Mutations in a minibinder against a Marinobacter outer membrane protein

The target is an outer membrane protein beta-barrel domain-containing protein from Marinobacter.

Target sequence: MNKVVRTSLLAALIPATLMTTSPVFAQEMASDKAREDMHYVGLLATAFNHRSVGTVTNEAAWGNGATLVVGGHITDLFHAEVRAGGGITEADVPNSNLTLAIDYFASWYIGMHHPITDYANVYGQFGFSHISGKSELKRPEAAQNRQFQLFEEDFPGSSFSVSWLVGLDIELLDNTYLAFEGGRLFEDTETEVNTFQFSGGLRYEF

Starting binder, the first baseline: MSERDKEVRKILIAVIEAALDYLDKEEAAAWATLNDDESSEADKKHARRMIFFVQGEKPILTIILERAKR

Predicted structure:
Amino acid sequence: MNKVVRTSLLAALIPATLMTTSPVFAQEMASDKAREDMHYVGLLATAFNHRSVGTVTNEAAWGNGATLVVGGHITDLFHAEVRAGGGITEADVPNSNLTLAIDYFASWYIGMHHPITDYANVYGQFGFSHISGKSELKRPEAAQNRQFQLFEEDFPGSSFSVSWLVGLDIELLDNTYLAFEGGRLFEDTETEVNTFQFSGGLRYEF
Amino acid sequence: MSERDKEVRKILIAVIEAALDYLDKEEAAAWATLNDDESSEADKKHARRMIFFVQGEKPILTIILERAKR
Repeated sequence: MNKVVRTSLLAALIPATLMTTSPVFAQEMASDKAREDMHYVGLLATAFNHRSVGTVTNEAAWGNGATLVVGGHITDLFHAEVRAGGGITEADVPNSNLTLAIDYFASWYIGMHHPITDYANVYGQFGFSHISGKSELKRPEAAQNRQFQLFEEDFPGSSFSVSWLVGLDIELLDNTYLAFEGGRLFEDTETEVNTFQFSGGLRYEF
Repeated sequence: MSERDKEVRKILIAVIEAALDYLDKEEAAAWATLNDDESSEADKKHARRMIFFVQGEKPILTIILERAKR
């Protein structure tokens, strides 16, 4: 089942509530301004949206976590990166006794970026992720929880997936960017849950 | 290159080298699982996927590392 079109629409527009965080770093003006061959590191706050949880009501649940990014610009157009992250808060599925959690994930991406102004770029990334998580379903025999019995064993049932994201970065200082992203972290083909990632934070390039 | 950039580059190199060492260990464990006739088919399936994942991530880290050392 191809769900790319629906997820692309949902990946748009991110709440900007994290935009007020800024690091305090003075930076000497670099003599080389080209981004080719520059490396970068990033730290993002991430919200996870687990969708299609359940067979009758298709419940959705939100959890929070963090994402560390390490990458590099291969050319002025292409970049490559790896990520590691994990959950900080569990996702409570509404009107149920089910919780979902991500313990950790790791990802790799190839991406492309395009400047839209002198200080802002858009980018898209495609890659692959490994996810470790868990679920807890209390009182699985209760009527309200019957639709969630797939989650008694594992979440995710399939811990590897194609991942994608789109993002926007804004230059705050030379080589320091505020980043906002949305995309799909994974699709669990065993439970049919799709988990989306929405992140905001900082990236430092050098 | 600024003094700050030199310090961040040193940290980046150390982190990537540690990550590559970790990934080597994960890959070795996955191969050991595949070669163990007593491993379940579910464990072997997971090991194959882990090898695929590691074989995608290591080249990316390696390229970044080589460029950081220049």

All structures and binding outcomes here are computed predictions, and none has been checked by experiment.

Binder D5, in the first helix, hydrogen-bonds to target Y204. Is the D5K mutant a tighter or a looser binder than the baseline? Far looser, by prediction, so D5 stays. The mutant cannot be placed reliably on the target. Lysine reverses the charge and cannot accept a hydrogen bond from the tyrosine hydroxyl, which may explain the loss.

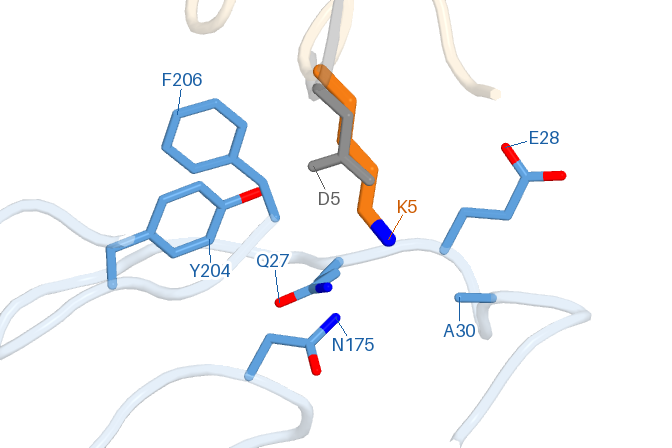
D5K near target Y204 and F206, with the old side chain gray, the new one orange and target residues blue. Each close-up shows one of several predicted models, with close polar atoms joined by dashes; a bond that most other predictions lack is treated as absent in the text.

In the same helix, binder R4 touches and hydrogen-bonds to target Y204, while binder L12 meets target H39 and F206. Does the mutant with R4F and L12Y bind more tightly? Yes, far more tightly in the prediction, and it becomes the baseline. The binder shifts, and F4 rests against Y204 without the hydrogen bond. Y12 keeps the leucine's partners, adds target Y40, V70 and G71, and hydrogen-bonds to H39 and the G71 backbone. A ring with a polar tip seems to suit these strands, though neither mutation can be credited alone.

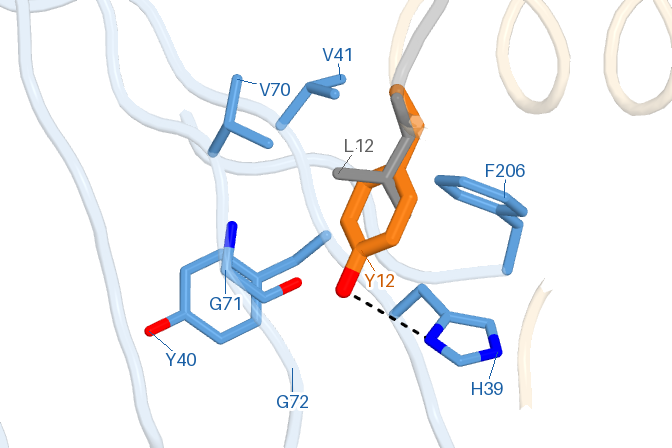
L12Y beside target H39, V70, G71 and F206.

Binder Y12 now spans that patch, while F52, in the second helix, has no lasting target contact. How do Y12L and F52Y together change binding? They sharply erode predicted binding and are dropped. L12 touches target H39, V70 and F206 but makes neither hydrogen bond, Y52 finds no stable partner, and the pose moves. Losing Y12 is the likelier cause.

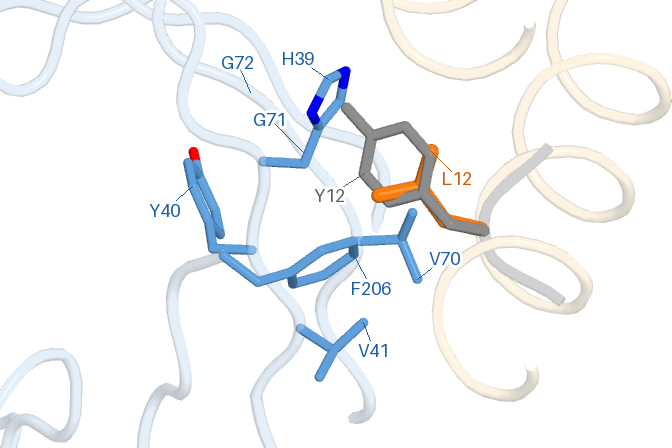
Y12L beside target H39, V70, G71 and F206.

Binder A32, in the first helix, lies away from the interface. What is the net effect of A32K? Essentially none is predicted, and the baseline stands. The lysine also stays clear of the target, which is probably why its charge is tolerated.

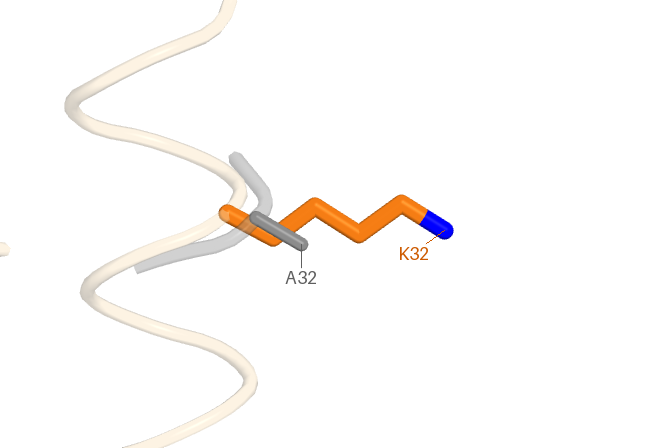
A32K, with no target residue near enough to be drawn.

Binder R49, in the second helix, only grazes target V162. Does R49G strengthen or weaken the complex? It weakens the modelled complex, so R49 stays. Glycine makes no lasting contact, but so little is lost that contacts hardly explain the result. Its flexibility may destabilize the helix.

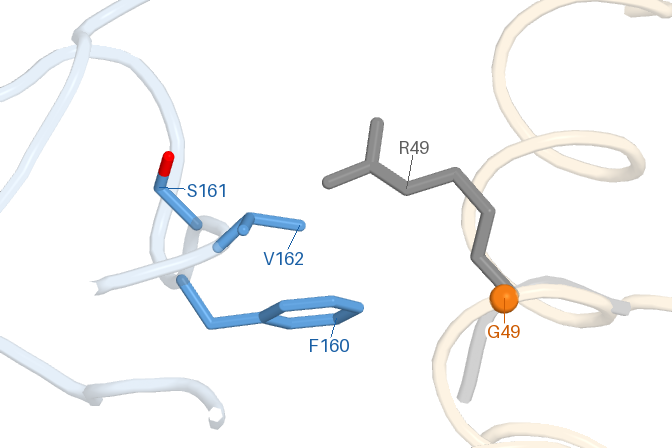
R49G near target F160, S161 and V162.

Near the end of the second helix, binder R67 forms a salt bridge with target D37, lies against target I74 and hydrogen-bonds to that residue's backbone. Should I expect R67Y to leave binding intact, or change it? Expect a large change for the worse, so R67 stays. No dependable bound structure emerges. Tyrosine cannot replace the charge pairing with D37, which probably helps anchor this end of the helix.

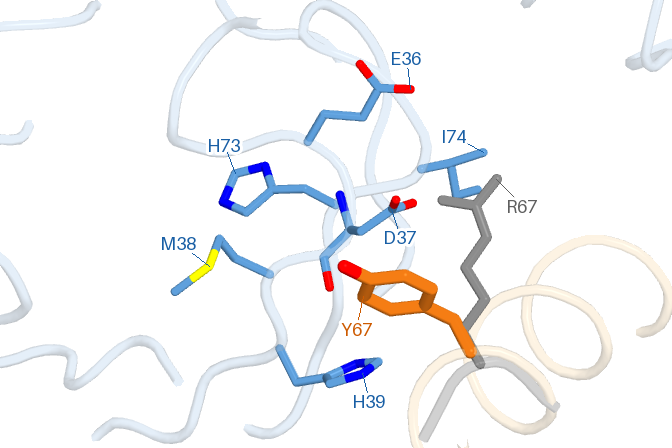
R67Y near target D37, H73 and I74.

Nearby, binder Y12 bonds to target H39 and G71, while binder Y22, farther along the first helix, touches target W108. Is the mutant with Y12L and Y22F tighter or looser than the baseline? It is predicted to be far looser and is set aside. F22 keeps W108 and adds target H130, whereas L12 stays on its patch without the hydrogen bonds. Both mutants carrying Y12L fare badly, which points to position 12 without isolating it.

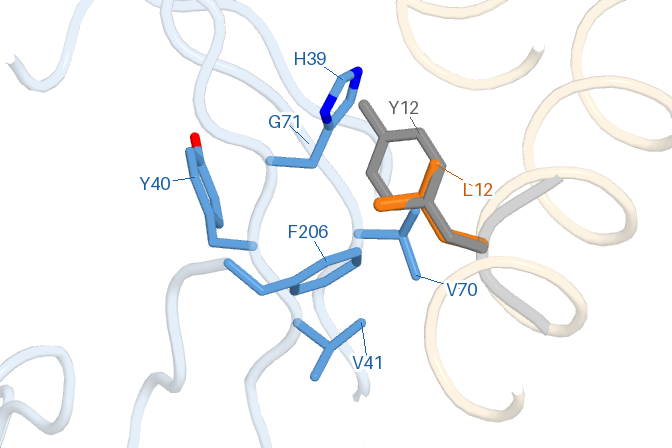
Y12L among target H39, V41, V70 and F206.

In the second helix, binder I64 covers target G71, G72 and A80, and binder A68 touches target H39. Does combining I64V and A68G give tighter binding? No, computed binding is weaker, and neither is kept. V64 meets target G72 and I74, while G68 only brushes H39. The smaller residues may fill the space less well, and glycine may also loosen the helix.

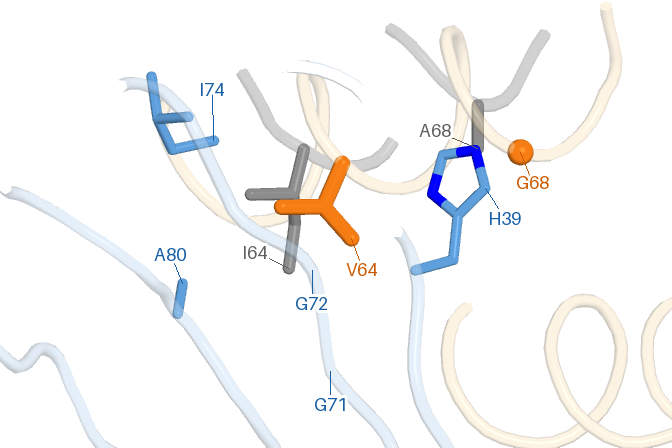
I64V and A68G near target H39, G71, G72, I74 and A80.

Binder R49 still makes only its glancing contact with target V162. How does R49V change binding? It leaves predicted binding about as it is, and the baseline is unchanged. Valine leans on target F160. The positive charge thus appears dispensable, which fits the idea that glycine's problem is flexibility or the lack of any side chain.

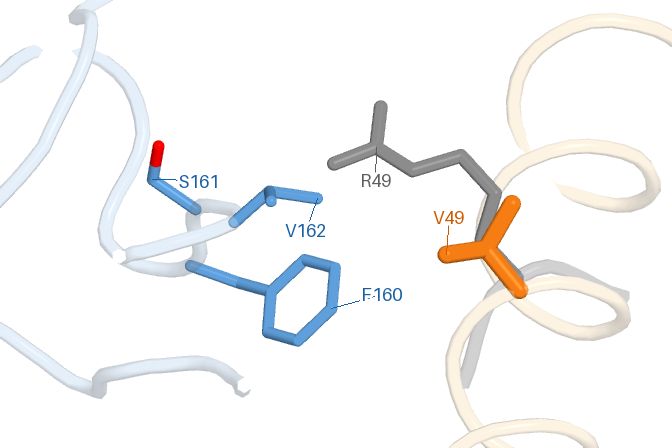
R49V near target F160, S161 and V162.

Next door, binder M50 rests on F160 in a target loop. What is the net effect of M50W? A net loss in predicted binding, so M50 stays. Tryptophan keeps F160 and also reaches target F128, so the contacts do not explain the loss. Its rigid ring may fit less comfortably than flexible methionine.

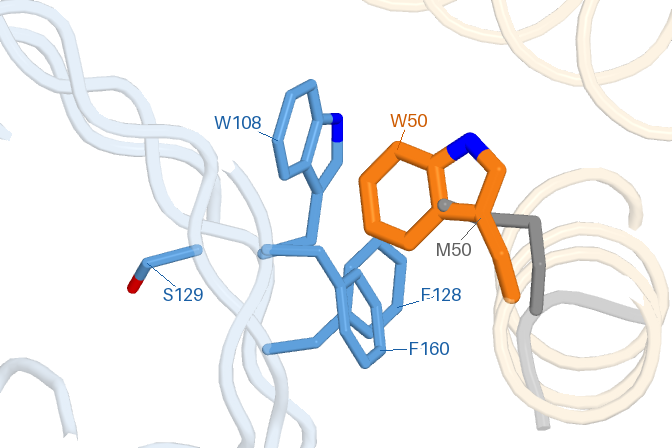
M50W near target W108, F128 and F160.

Binder P59 sits within the second helix and has no persistent target contact. Does P59F strengthen or weaken the complex? It greatly strengthens the modelled complex and joins R4F and L12Y in the baseline. F59 has no persistent contact either, but the binder resettles: its D5 gains target F206, its Y12 target V41, and its R49 target F160. Some contacts go, including Y12's hydrogen bond to target H39. Proline interrupts a helix's backbone hydrogen bonds, so replacing it plausibly improves how the helix lies on the target.

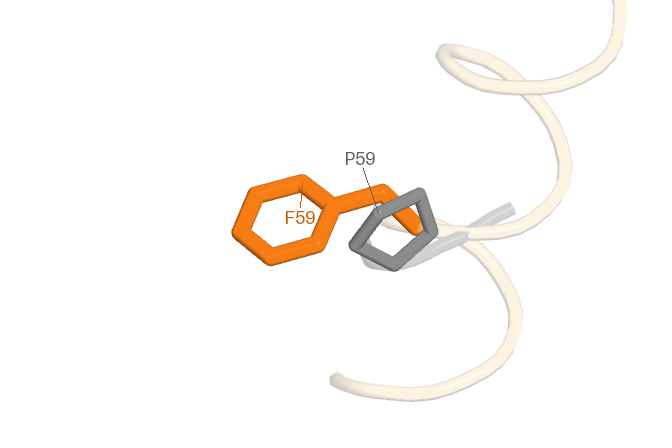
P59F, with no target residue near enough to be drawn.

Binder Y12 now contacts target H39, V41, V70 and F206 and hydrogen-bonds to the target's G71 backbone. Should I expect Y12Q to leave binding intact? No, predicted binding is far worse, and Y12 stays. Glutamine hydrogen-bonds to H39 and touches F206, but loses V41, V70 and the backbone bond. A polar group apparently cannot stand in for the ring's reach and surface.

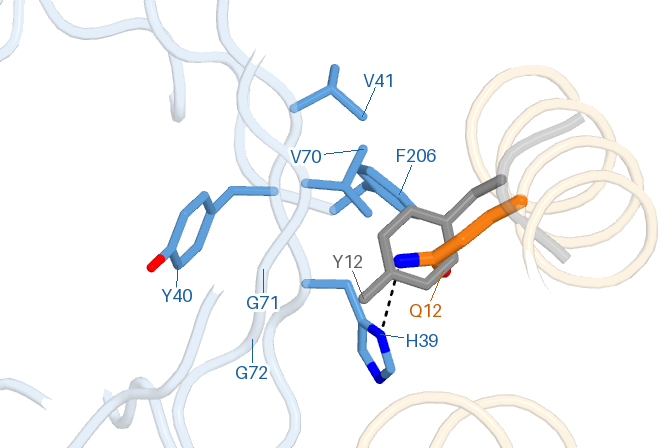
Y12Q beside target H39, V41, V70, G71 and F206.

Binder I60, in the second helix, nestles among target A80, E81, V82, W108 and I110. Is the I60K mutant a tighter or a looser binder? Far looser, as computed, so it is dropped. The pose shifts, and lysine touches only target I74 and I110. This mostly nonpolar strand surface probably offers too little to repay burying a charge.

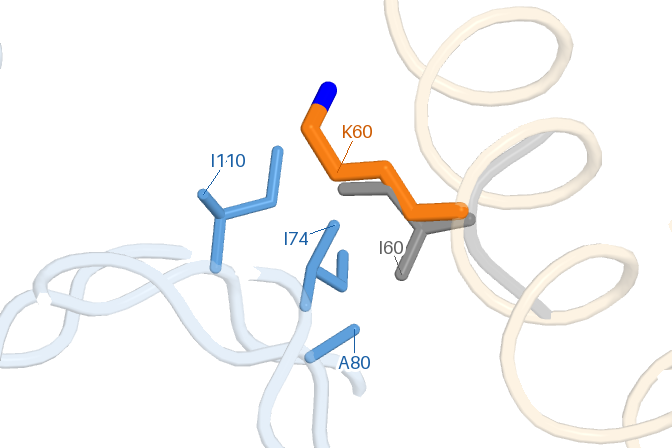
I60K near target I74, A80 and I110.

In this baseline, binder R49 hydrogen-bonds to target S158 and touches target F160, while binder I60 fills the patch just described. Does the mutant with R49Y and I60F bind more tightly? No, far less tightly by prediction, and neither mutation is kept. In a shifted pose, Y49 meets target L9, and F60 meets target I74, A80 and I110 but misses E81, V82 and W108. The rearrangement resembles that of I60K, hinting at a poor fit at position 60, though R49Y may contribute.

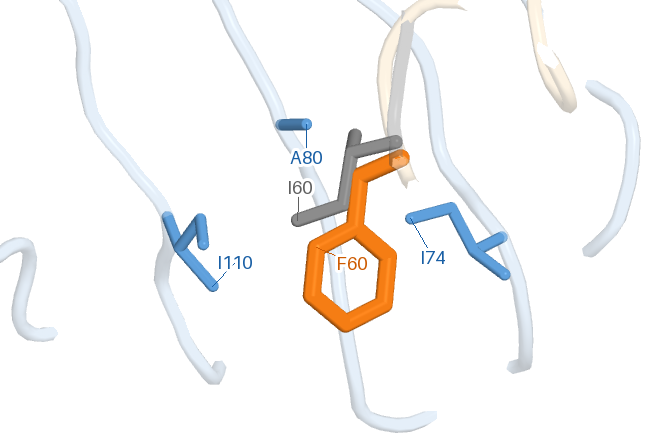
I60F near target I74, A80 and I110.

Binder V8, in the first helix, sits against target F206. How does V8Y change binding? It erodes predicted binding, so V8 stays. Tyrosine adds target Y204, but the binder moves, its D5 and R9 lose F206, and its I64 loses target V70. The larger ring may gain its contact at the expense of others.

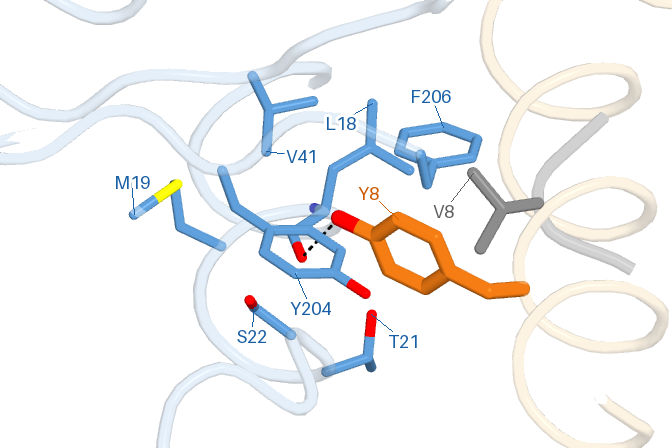
V8Y near target V41, Y204 and F206.

While binder V8 touches target F206, binder F53 in the second helix lies among target A106, S107, W108, F128, S129, H130 and F160, with a backbone hydrogen bond to W108. What is the net effect of V8F with F53L? A large net loss in predicted binding, and the baseline stands. F8 adds target Y204, much as tyrosine does, while L53 loses A106, S107 and the hydrogen bond. Crowding at position 8 and underfilling at 53 could both matter.

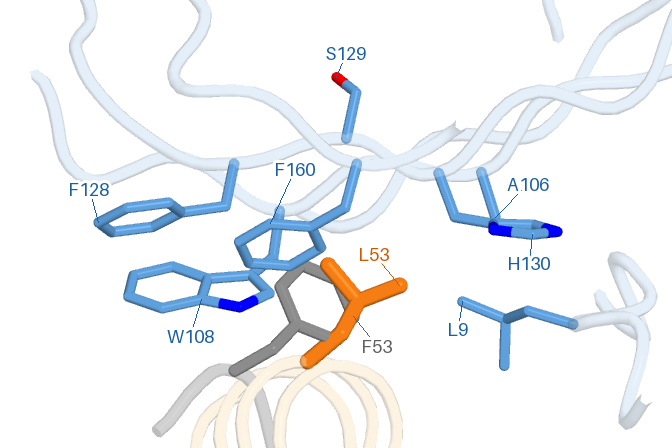
F53L among target A106, W108, F128, H130 and F160.

Binder Y12 holds its ring against target H39, V41, V70 and F206 and bonds to the target's G71 backbone. Does Y12R strengthen or weaken the complex? It greatly weakens the predicted complex and is not kept. Arginine retains all those partners, so its own contacts do not explain the result. Binder R9 and A68 do lose their links to target H39, and a charge may be costly on this largely nonpolar patch.

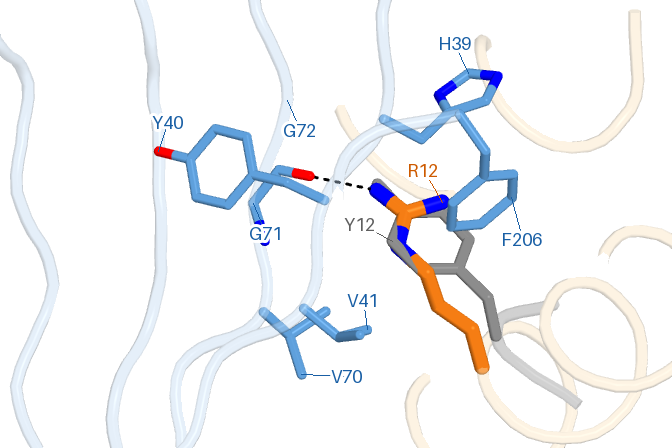
Y12R beside target H39, V41, V70, G71 and F206.

Binder E57, in the second helix, lies against target W108. Should I expect E57M to leave binding intact, or change it? Expect it to stay about intact, so the baseline keeps E57. Methionine retains W108 and adds target V82 without a clear benefit, suggesting that neither the charge nor the extra contact is decisive.

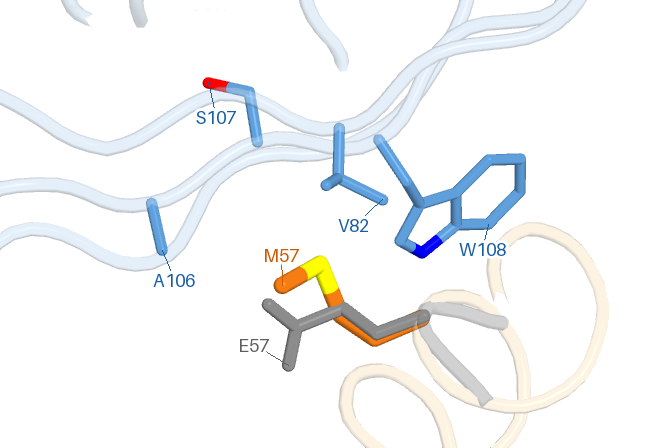
E57M near target V82 and W108.

Which design is best overall? It is the one carrying R4F, L12Y and P59F, which is predicted to bind far better than the start, with a confidently modelled interface.

Final sequence: MSEFDKEVRKIYIAVIEAALDYLDKEEAAAWATLNDDESSEADKKHARRMIFFVQGEKFILTIILERAKR

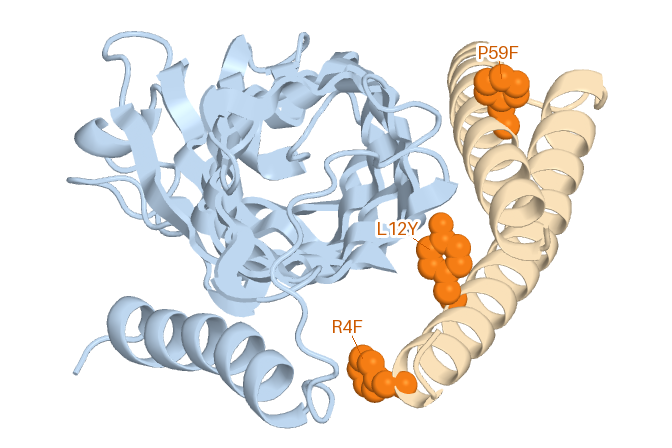
The whole final complex, with the target pale blue, the binder pale orange and the side chains changed by R4F, L12Y and P59F as orange spheres.

What does this target want from a binder? The predictions favor closely fitted nonpolar side chains across its strands, secured by a few polar anchors. On the binder's first helix, they favor tyrosine at 12, covering target H39, V41, V70 and F206 and bonding to the G71 backbone. They also favor aspartate at 5 for target Y204 and a compact valine at 8 for target F206. Binder F4 rests on Y204 as well, though its separate value is untested.

On the second helix, the predictions favor isoleucine at 60 against target V82 and W108, flexible methionine at 50 against target F160, and arginine at 67 for target D37. Binder F53, I64 and A68 also look worth keeping, although that evidence comes from paired mutations. Phenylalanine is strongly preferred to proline at 59 even without a lasting contact, while positions 32, 49 and 57 tolerate some change.

What should be avoided? In the binder, the predictions disfavor positive charge at 5, 12 or 60, glutamine and probably leucine at 12, tyrosine at 67, and bulky rings at 8 or 50, even when those rings add contacts. They also disfavor the helix-disrupting residues glycine at 49 and proline at 59.